The target, a bacterial transcriptional regulator of the ArsR family: MTNDQTLAQCCKALGHPARVAILRHLLKVNRCVCGNLVDLLPLAQSTVSQHLKKLKEAGLIRGEIEGPRICYCVDRARVAQLMSLITELEAS

The starting design, a minibinder of 64 residues: MKMTLEEAIERVEEIGGKYGEKYAKFLKLTISSIIEDGASDEEVQDAMKQFLELVEIFEELKNQ

In silico complex, binder last:
């Protein structure tokens, strides 16, 4: 995937305030979150699951199984890649 | 009722003056996509607010 394609994919994934809020929270706690991200958002669980899927498809988060639950973690390498691509926009 | 693309661009440019041009360019790409998909003014305003908080996190990560 090219840098332009990667940037576009990430921009699309972050094009919803709920998805930005999810990523921001996961980055802030700096750990995987198991269980109920729904408590962080004023959204139904099915809607939160759809947002998590979109972030996962862009590679910004990963889902990992821990016992009966899925835990969601930031993919820090992908976030670092995104931050680097944003910095390249400054060079025009 | 919907925020126009032009109004969103003006807000993004104000952010670029405050937080740096790279974040304004990134936000412009993101907001343009949501507006073209038919986002309401409230959704665009919420996205801008959340994006600003995300920018602060990105700057913290660069300093680690």
């Amino acid at each position: 995937m090219t840098n332009d394609q990667t940037l576009a994919q990430c921009c699309k994934a972050l094009g919803h305030p709920a998805r930005v809020a999810i990523l921001r929270h996961l980055l802030k706690v700096n750990r995987c979150v198991c269980g109920n991200l729904v408590d962080l958002l004023p959204l139904a669980q099915s809607t939160v699951s759809q947002h998590l899927k979109k972030l996962k498809e862009a590679g910004l988060i990963r889902g990992e199984i821990e016992g009966p639950r899925i835990c969601y973690c930031v993919d820090r390498a992908r976030v670092a890649q995104l931050m680097s691509l944003i910095t390249e926009l400054e060079a025009s | 009722m919907k925020m126009t693309l032009e109004e969103a661009i003006e807000r993004v440019e104000e952010i670029g003056g405050k937080y740096g041009e790279k974040y304004a360019k990134f936000l412009k790409l993101t907001i343009s996509s949501i507006i073209e998909d038919g986002a309401s003014d409230e959704e665009v305003q919420d996205a801008m607010k959340q994006f600003l908080e995300l920018v602060e996190i990105f700057e913290e990560l660069k300093n680690q």

The site is mostly helical and largely nonpolar. The binder's second helix lies against target Leu7, Cys11 and Gly15, and against a stretch running from Leu82 to Glu90. Its third helix covers target Pro17, Val20, Leu27 and Met83, while binder Gln50 and Glu53 meet target Arg24 with a hydrogen bond and a salt bridge, respectively. All structures and binding outcomes here come from computation, and none is measured.

## Variant 1: A47E and E53R

For this binder, A47E with E53R is predicted to hinder binding. In the starting design, binder Ala47 rests against target Pro17, and binder Glu53 pairs with target Arg24. The variant cannot be placed reliably on the target, so its contacts are unknown. Crowding a charge against the proline and setting one arginine opposite another are both plausible costs. Neither mutation is kept.

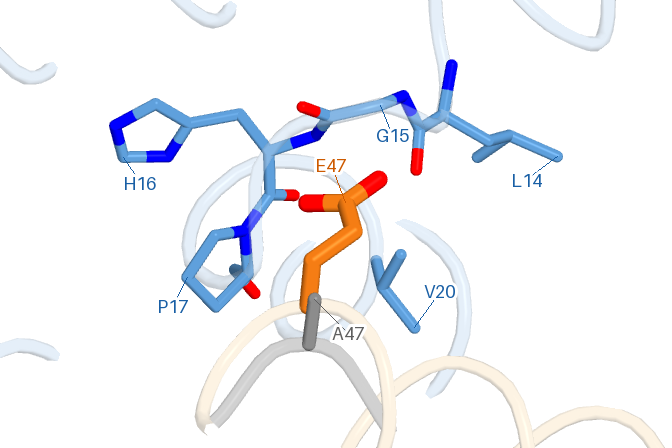
A47E overlaid on the earlier pose, with the old side chain gray, the new one orange, and target residues, including Pro17 and Val20, blue. The close-ups each come from a single predicted structure, whose polar contacts are dashed; the text follows the consensus of the predictions, so the two can differ.

## Variant 2: E21Q and T30I

Together, E21Q and T30I are expected to leave this binder better able to bind the target. Both sit in the second helix, where position 21 makes no lasting target contact before or after. Binder Thr30 only grazes target Cys11, Leu14 and Gly15, whereas Ile30 settles against Leu14. Elsewhere, binder Tyr19 and Lys22 gain interactions with target Thr87, and binder Ile57 reaches target Lys28.

Trading a hydroxyl for hydrocarbon beside a leucine is the likelier explanation, though the mutations are not tested separately. Both carry forward.

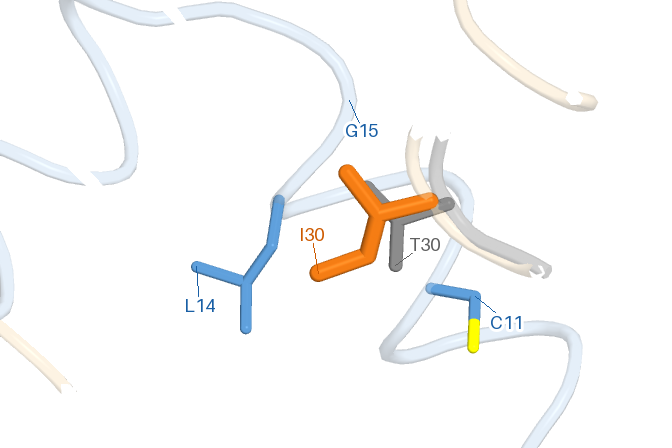
T30I beside target Cys11, Leu14 and Gly15.

## Variant 3: L29Y and D46E

The variant with L29Y and D46E looks, in prediction, like a far worse binder than the best design so far. Beforehand, binder Leu29 brushes target Cys11 and binder Asp46 lies against target Pro17. Afterward, no dependable bound arrangement emerges. Both side chains grow, so either may crowd its neighbours, and both mutations are dropped.

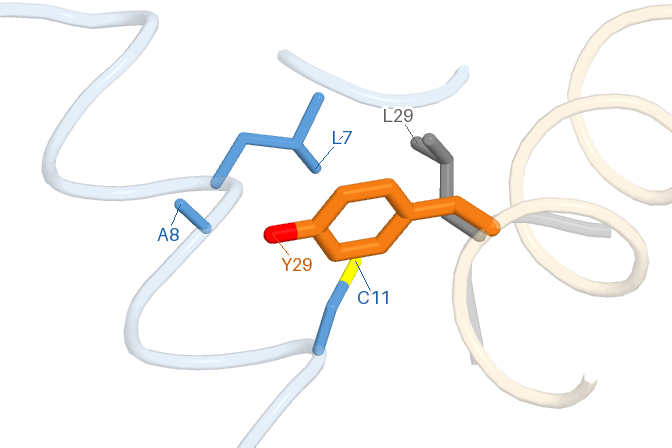
L29Y overlaid on the earlier pose, near target Leu7, Ala8 and Cys11.

## Variant 4: I30Y

Where I30Y is made, this binder's predicted affinity falls sharply. Binder Ile30 fits against target Leu14, but with tyrosine the binder's placement becomes uncertain. A large ring tipped with a hydroxyl probably asks too much of this nonpolar spot. Ile30 stays.

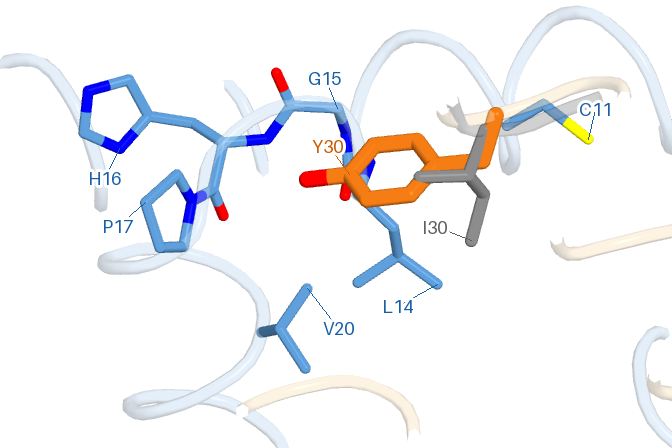
I30Y overlaid on the earlier pose, near target Cys11, Leu14, Gly15 and Val20.

## Variant 5: K25R

K25R, applied to this binder, yields a looser binder of the target as modelled. Binder Lys25, in the second helix, leans on target Leu89. Arg25 keeps that contact and adds a hydrogen bond to the Leu89 backbone. However, binder Tyr19 loses target Thr87, binder Lys22 loses its hydrogen bond to that residue, and binder Phe26 loses target Leu14. These losses may outweigh the local gain, and Lys25 is retained.

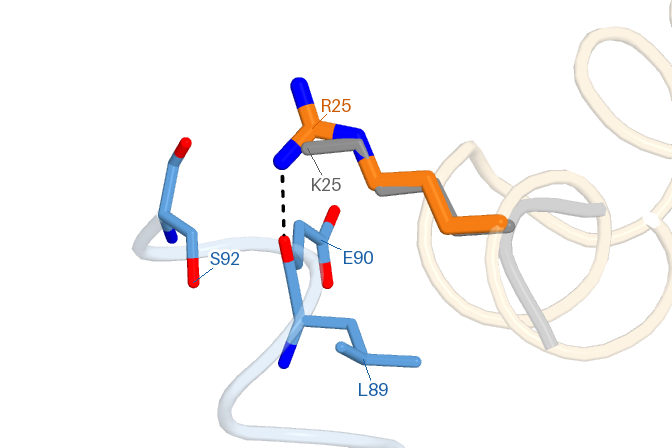
K25R beside target Leu89, Glu90 and Ser92.

## Variant 6: I34M

With I34M, predicted binding improves. Both side chains, carried on the binder's second helix, lie against target Gly15. Glycine leaves the backbone exposed, and flexible, unbranched methionine may follow that surface more easily. The contacts themselves do not explain the gain: none is added, and binder Tyr19 and Lys22 let go of target Thr87. Met34 joins the best design so far.

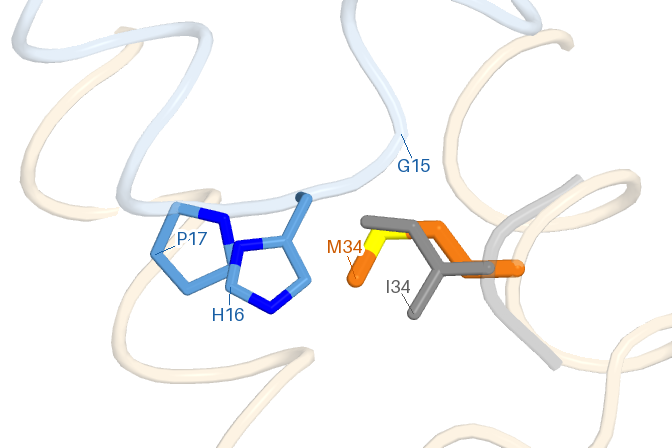
I34M beside target Gly15, His16 and Pro17.

## Variant 7: I30F

For this binder, I30F is computed to hinder binding. Binder Ile30 now touches target Cys11 and Leu14, while Phe30 gives up Cys11 and extends to Gly15 and Val20. Although binder Lys22 regains target Thr87, binder Leu29, Leu54 and Phe58 lose target Cys11, Val20 and Ile86, respectively.

The ring appears to win its place by displacing other side chains. Taken with I30Y, this suggests that aromatic bulk is a problem here even without a hydroxyl. Ile30 stays.

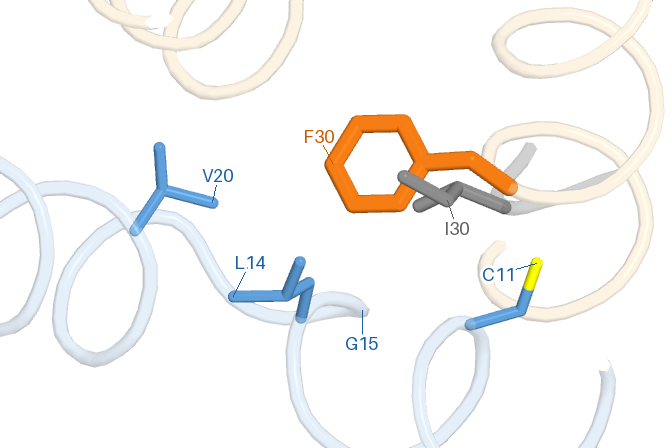
I30F among target Cys11, Leu14, Gly15 and Val20.

## Variant 8: F26L

The F26L variant is expected to leave this binder much less able to bind the target. Binder Phe26, in the second helix, bridges target Cys11, Leu82 and Ile86. Leu26 reaches only Ile86, and binder Tyr23 and Phe58 both lose their hold on that residue. Leucine is hydrophobic but apparently too small to span the gap, so Phe26 remains.

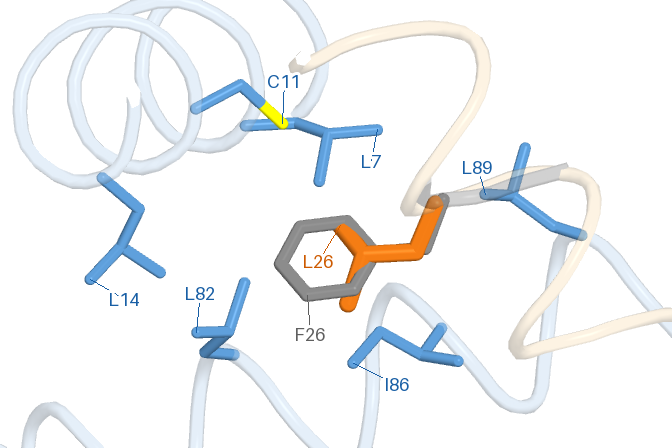
F26L among target Cys11, Leu14, Leu82 and Ile86.

## Variant 9: Y23E and L61W

The variant with Y23E and L61W looks, as modelled, like a much poorer binder than the best design so far. Binder Tyr23 originally covers target Ile86, and binder Leu61, late in the third helix, meets target Met83. The variant has no trustworthy docked structure. A charge beside isoleucine or an oversized ring beside methionine could each be responsible. Both are discarded.

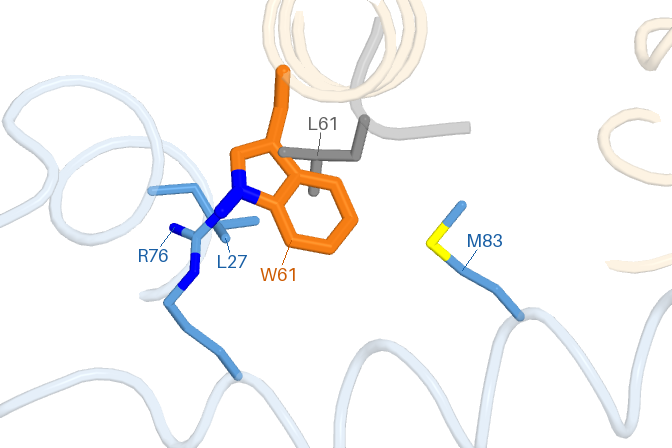
L61W near target Leu27, Arg76 and Met83.

## Variant 10: M34I and Q50R

Where M34I and Q50R are made, computed affinity drops steeply. Beforehand, binder Met34 covers target Gly15, and binder Gln50 touches target Val20 and Ala21 while hydrogen bonding to Arg24. The new contacts cannot be assigned with confidence.

M34I alone would simply restore variant 2, which does form a defined complex, so losing that complex points to Q50R. Arginine presumably replaces a hydrogen bond acceptor with a positive charge that repels target Arg24. Met34 and Gln50 are retained.

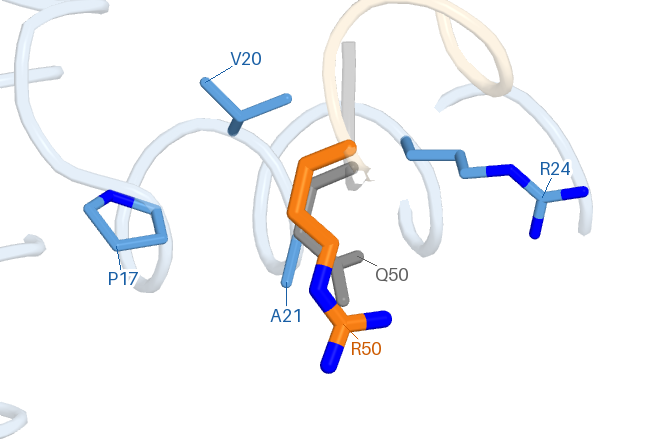
Q50R near target Pro17, Val20, Ala21 and Arg24.

## Variant 11: S33F

S33F, applied to this binder, is predicted to yield a tighter binder of the target. Binder Ser33, in the second helix, scarcely reaches target Lys12, whereas Phe33 spreads across Ala8, Cys11 and Lys12. The ring probably buries nonpolar surface that serine leaves open, including the hydrocarbon stem of the lysine. The gain comes despite losing a salt bridge from binder Asp37 to target Lys12 and a contact from binder Leu54 to target Arg24. Phe33 carries forward.

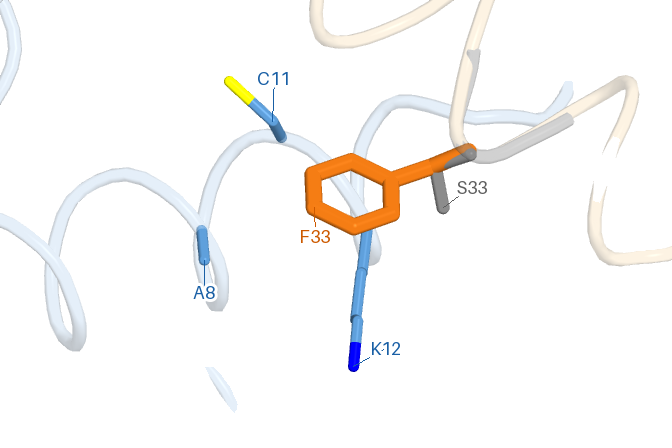
S33F beside target Ala8, Cys11 and Lys12.

## Variant 12: Q21H and F58I

With Q21H and F58I, predicted binding suffers badly. Binder Gln21 has no stable partner on the target, while binder Phe58, in the third helix, nestles among target Leu82, Met83 and Ile86. The variant finds no convincing position. Replacing the ring with a shorter, branched side chain is the likelier cause, though Q21H cannot be excluded. Neither is kept.

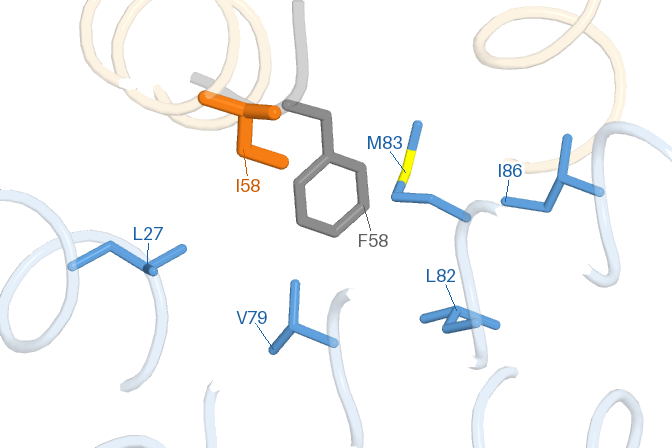
F58I among target Leu27, Leu82, Met83 and Ile86.

## Variant 13: F26Q

For this binder, F26Q is predicted to hinder binding severely. Binder Phe26 links target Cys11, Leu82 and Ile86, and with glutamine the complex is no longer well defined. Like leucine, glutamine lacks the broad ring, and it would also bring a polar amide into hydrophobic surroundings. Phe26 stays.

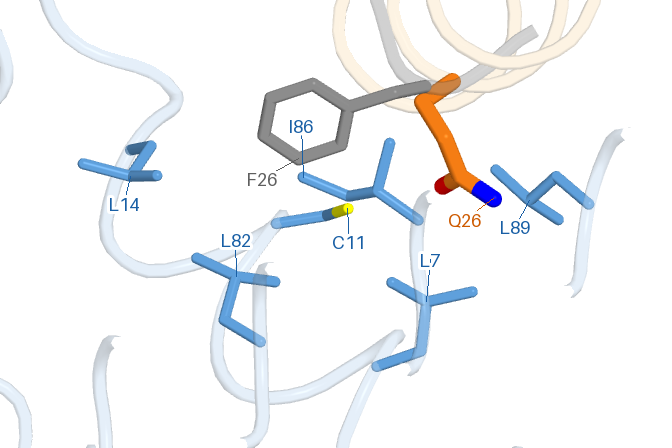
F26Q overlaid on the earlier pose, among target Cys11, Leu14, Leu82 and Ile86.

## Variant 14: F51W

The F51W variant is expected to leave this binder less able to bind the target. Binder Phe51, in the third helix, touches target Val20. Trp51 preserves that contact and adds a hydrogen bond to the backbone of target Leu14, so the contacts do not account for the decline. The larger ring may be harder to accommodate. Phe51 is kept.

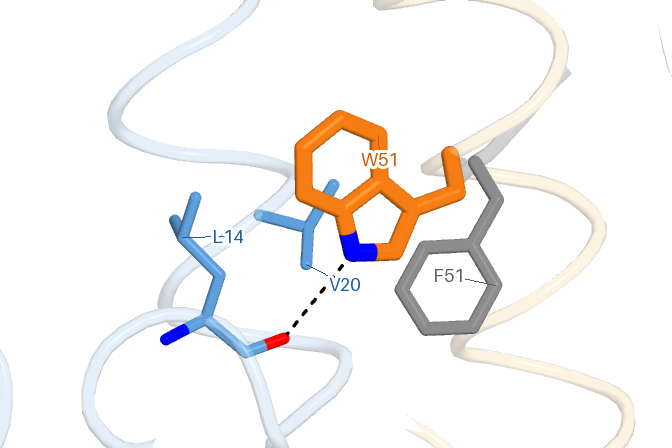
F51W beside target Leu14 and Val20.

## Variant 15: K22G

The K22G variant looks, in prediction, like a better binder than the best design so far. Binder Lys22, in the second helix, lies along target Ile86 and Glu90. Gly22 only skims those residues and Leu89, but binder Phe26 gains contact with target Leu14. Glycine usually destabilizes a helix, yet removing the long side chain may let this one sit more snugly. Gly22 carries forward.

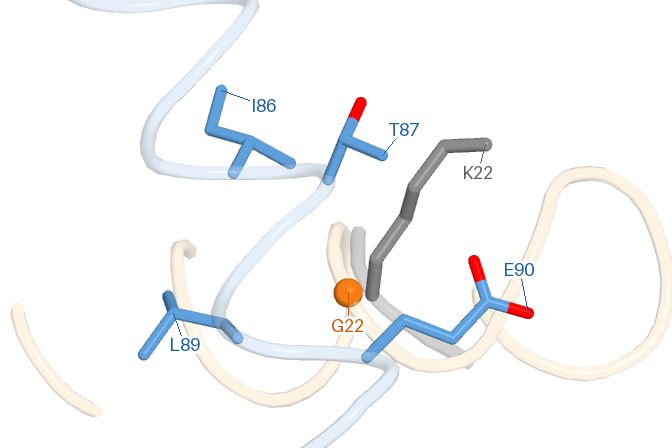
K22G near target Ile86, Thr87, Leu89 and Glu90.

## Variant 16: G22R

Where G22R is made, this binder's modelled affinity declines. Unlike Gly22, binder Arg22 makes full contact with target Ile86 and Glu90, forming a salt bridge with the latter. Meanwhile, binder Phe26 loses target Leu14 again. Lysine and arginine both trail glycine, which suggests that room for close packing matters more here than charge pairing. Gly22 stays.

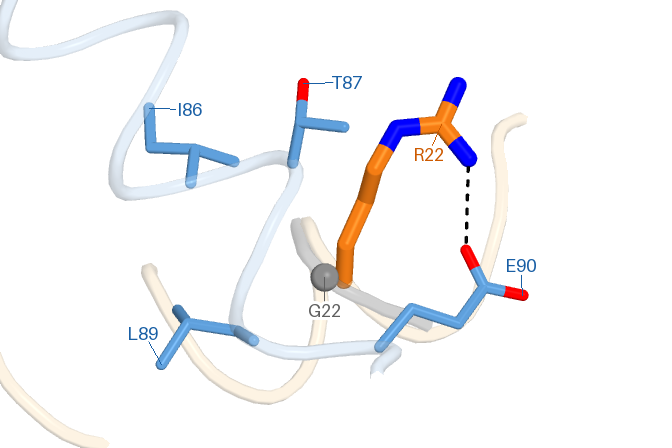
G22R near target Ile86, Thr87, Leu89 and Glu90.

## The design and its target

The overall best is variant 15, which carries E21Q, K22G, T30I, S33F and I34M. It is predicted to bind far better than the starting design, and its interface is modelled with confidence.

Its sequence: MKMTLEEAIERVEEIGGKYGQGYAKFLKLIISFMIEDGASDEEVQDAMKQFLELVEIFEELKNQ

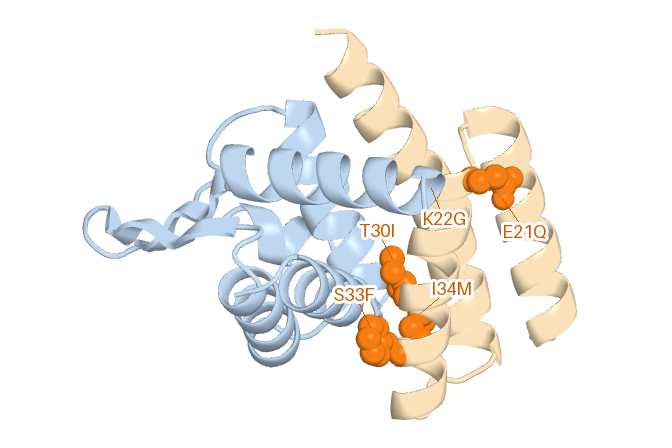
The whole final complex, with the target pale blue, the binder pale orange, and side chains that differ from the start as orange spheres.

The predictions favor a hydrophobic face on two binder helices, with each side chain sized to its place. On the second helix, that means phenylalanine at 26 to bridge target Cys11, Leu14, Leu82 and Ile86, and another at 33 to cover Ala8 and Lys12. Around them go a medium aliphatic residue at 30, methionine at 34, lysine at 25 and glycine at 22.

On the third helix, the favored design keeps Phe51 against target Val20, Phe58 and Leu61 around target Met83, and small Ala47 by target Pro17. Binder Gln50 and Glu53 supply oxygen atoms to target Arg24. Much of the evidence for this helix comes from paired mutations, so individual preferences are less certain.

The predictions disfavor smaller or polar residues at binder position 26, aromatic rings at 30, tryptophan at 51, long basic side chains at 22 and, probably, positive charge facing target Arg24. An added hydrogen bond or salt bridge is not enough to improve predicted binding in these variants, so judge each one by what happens to the packing around it.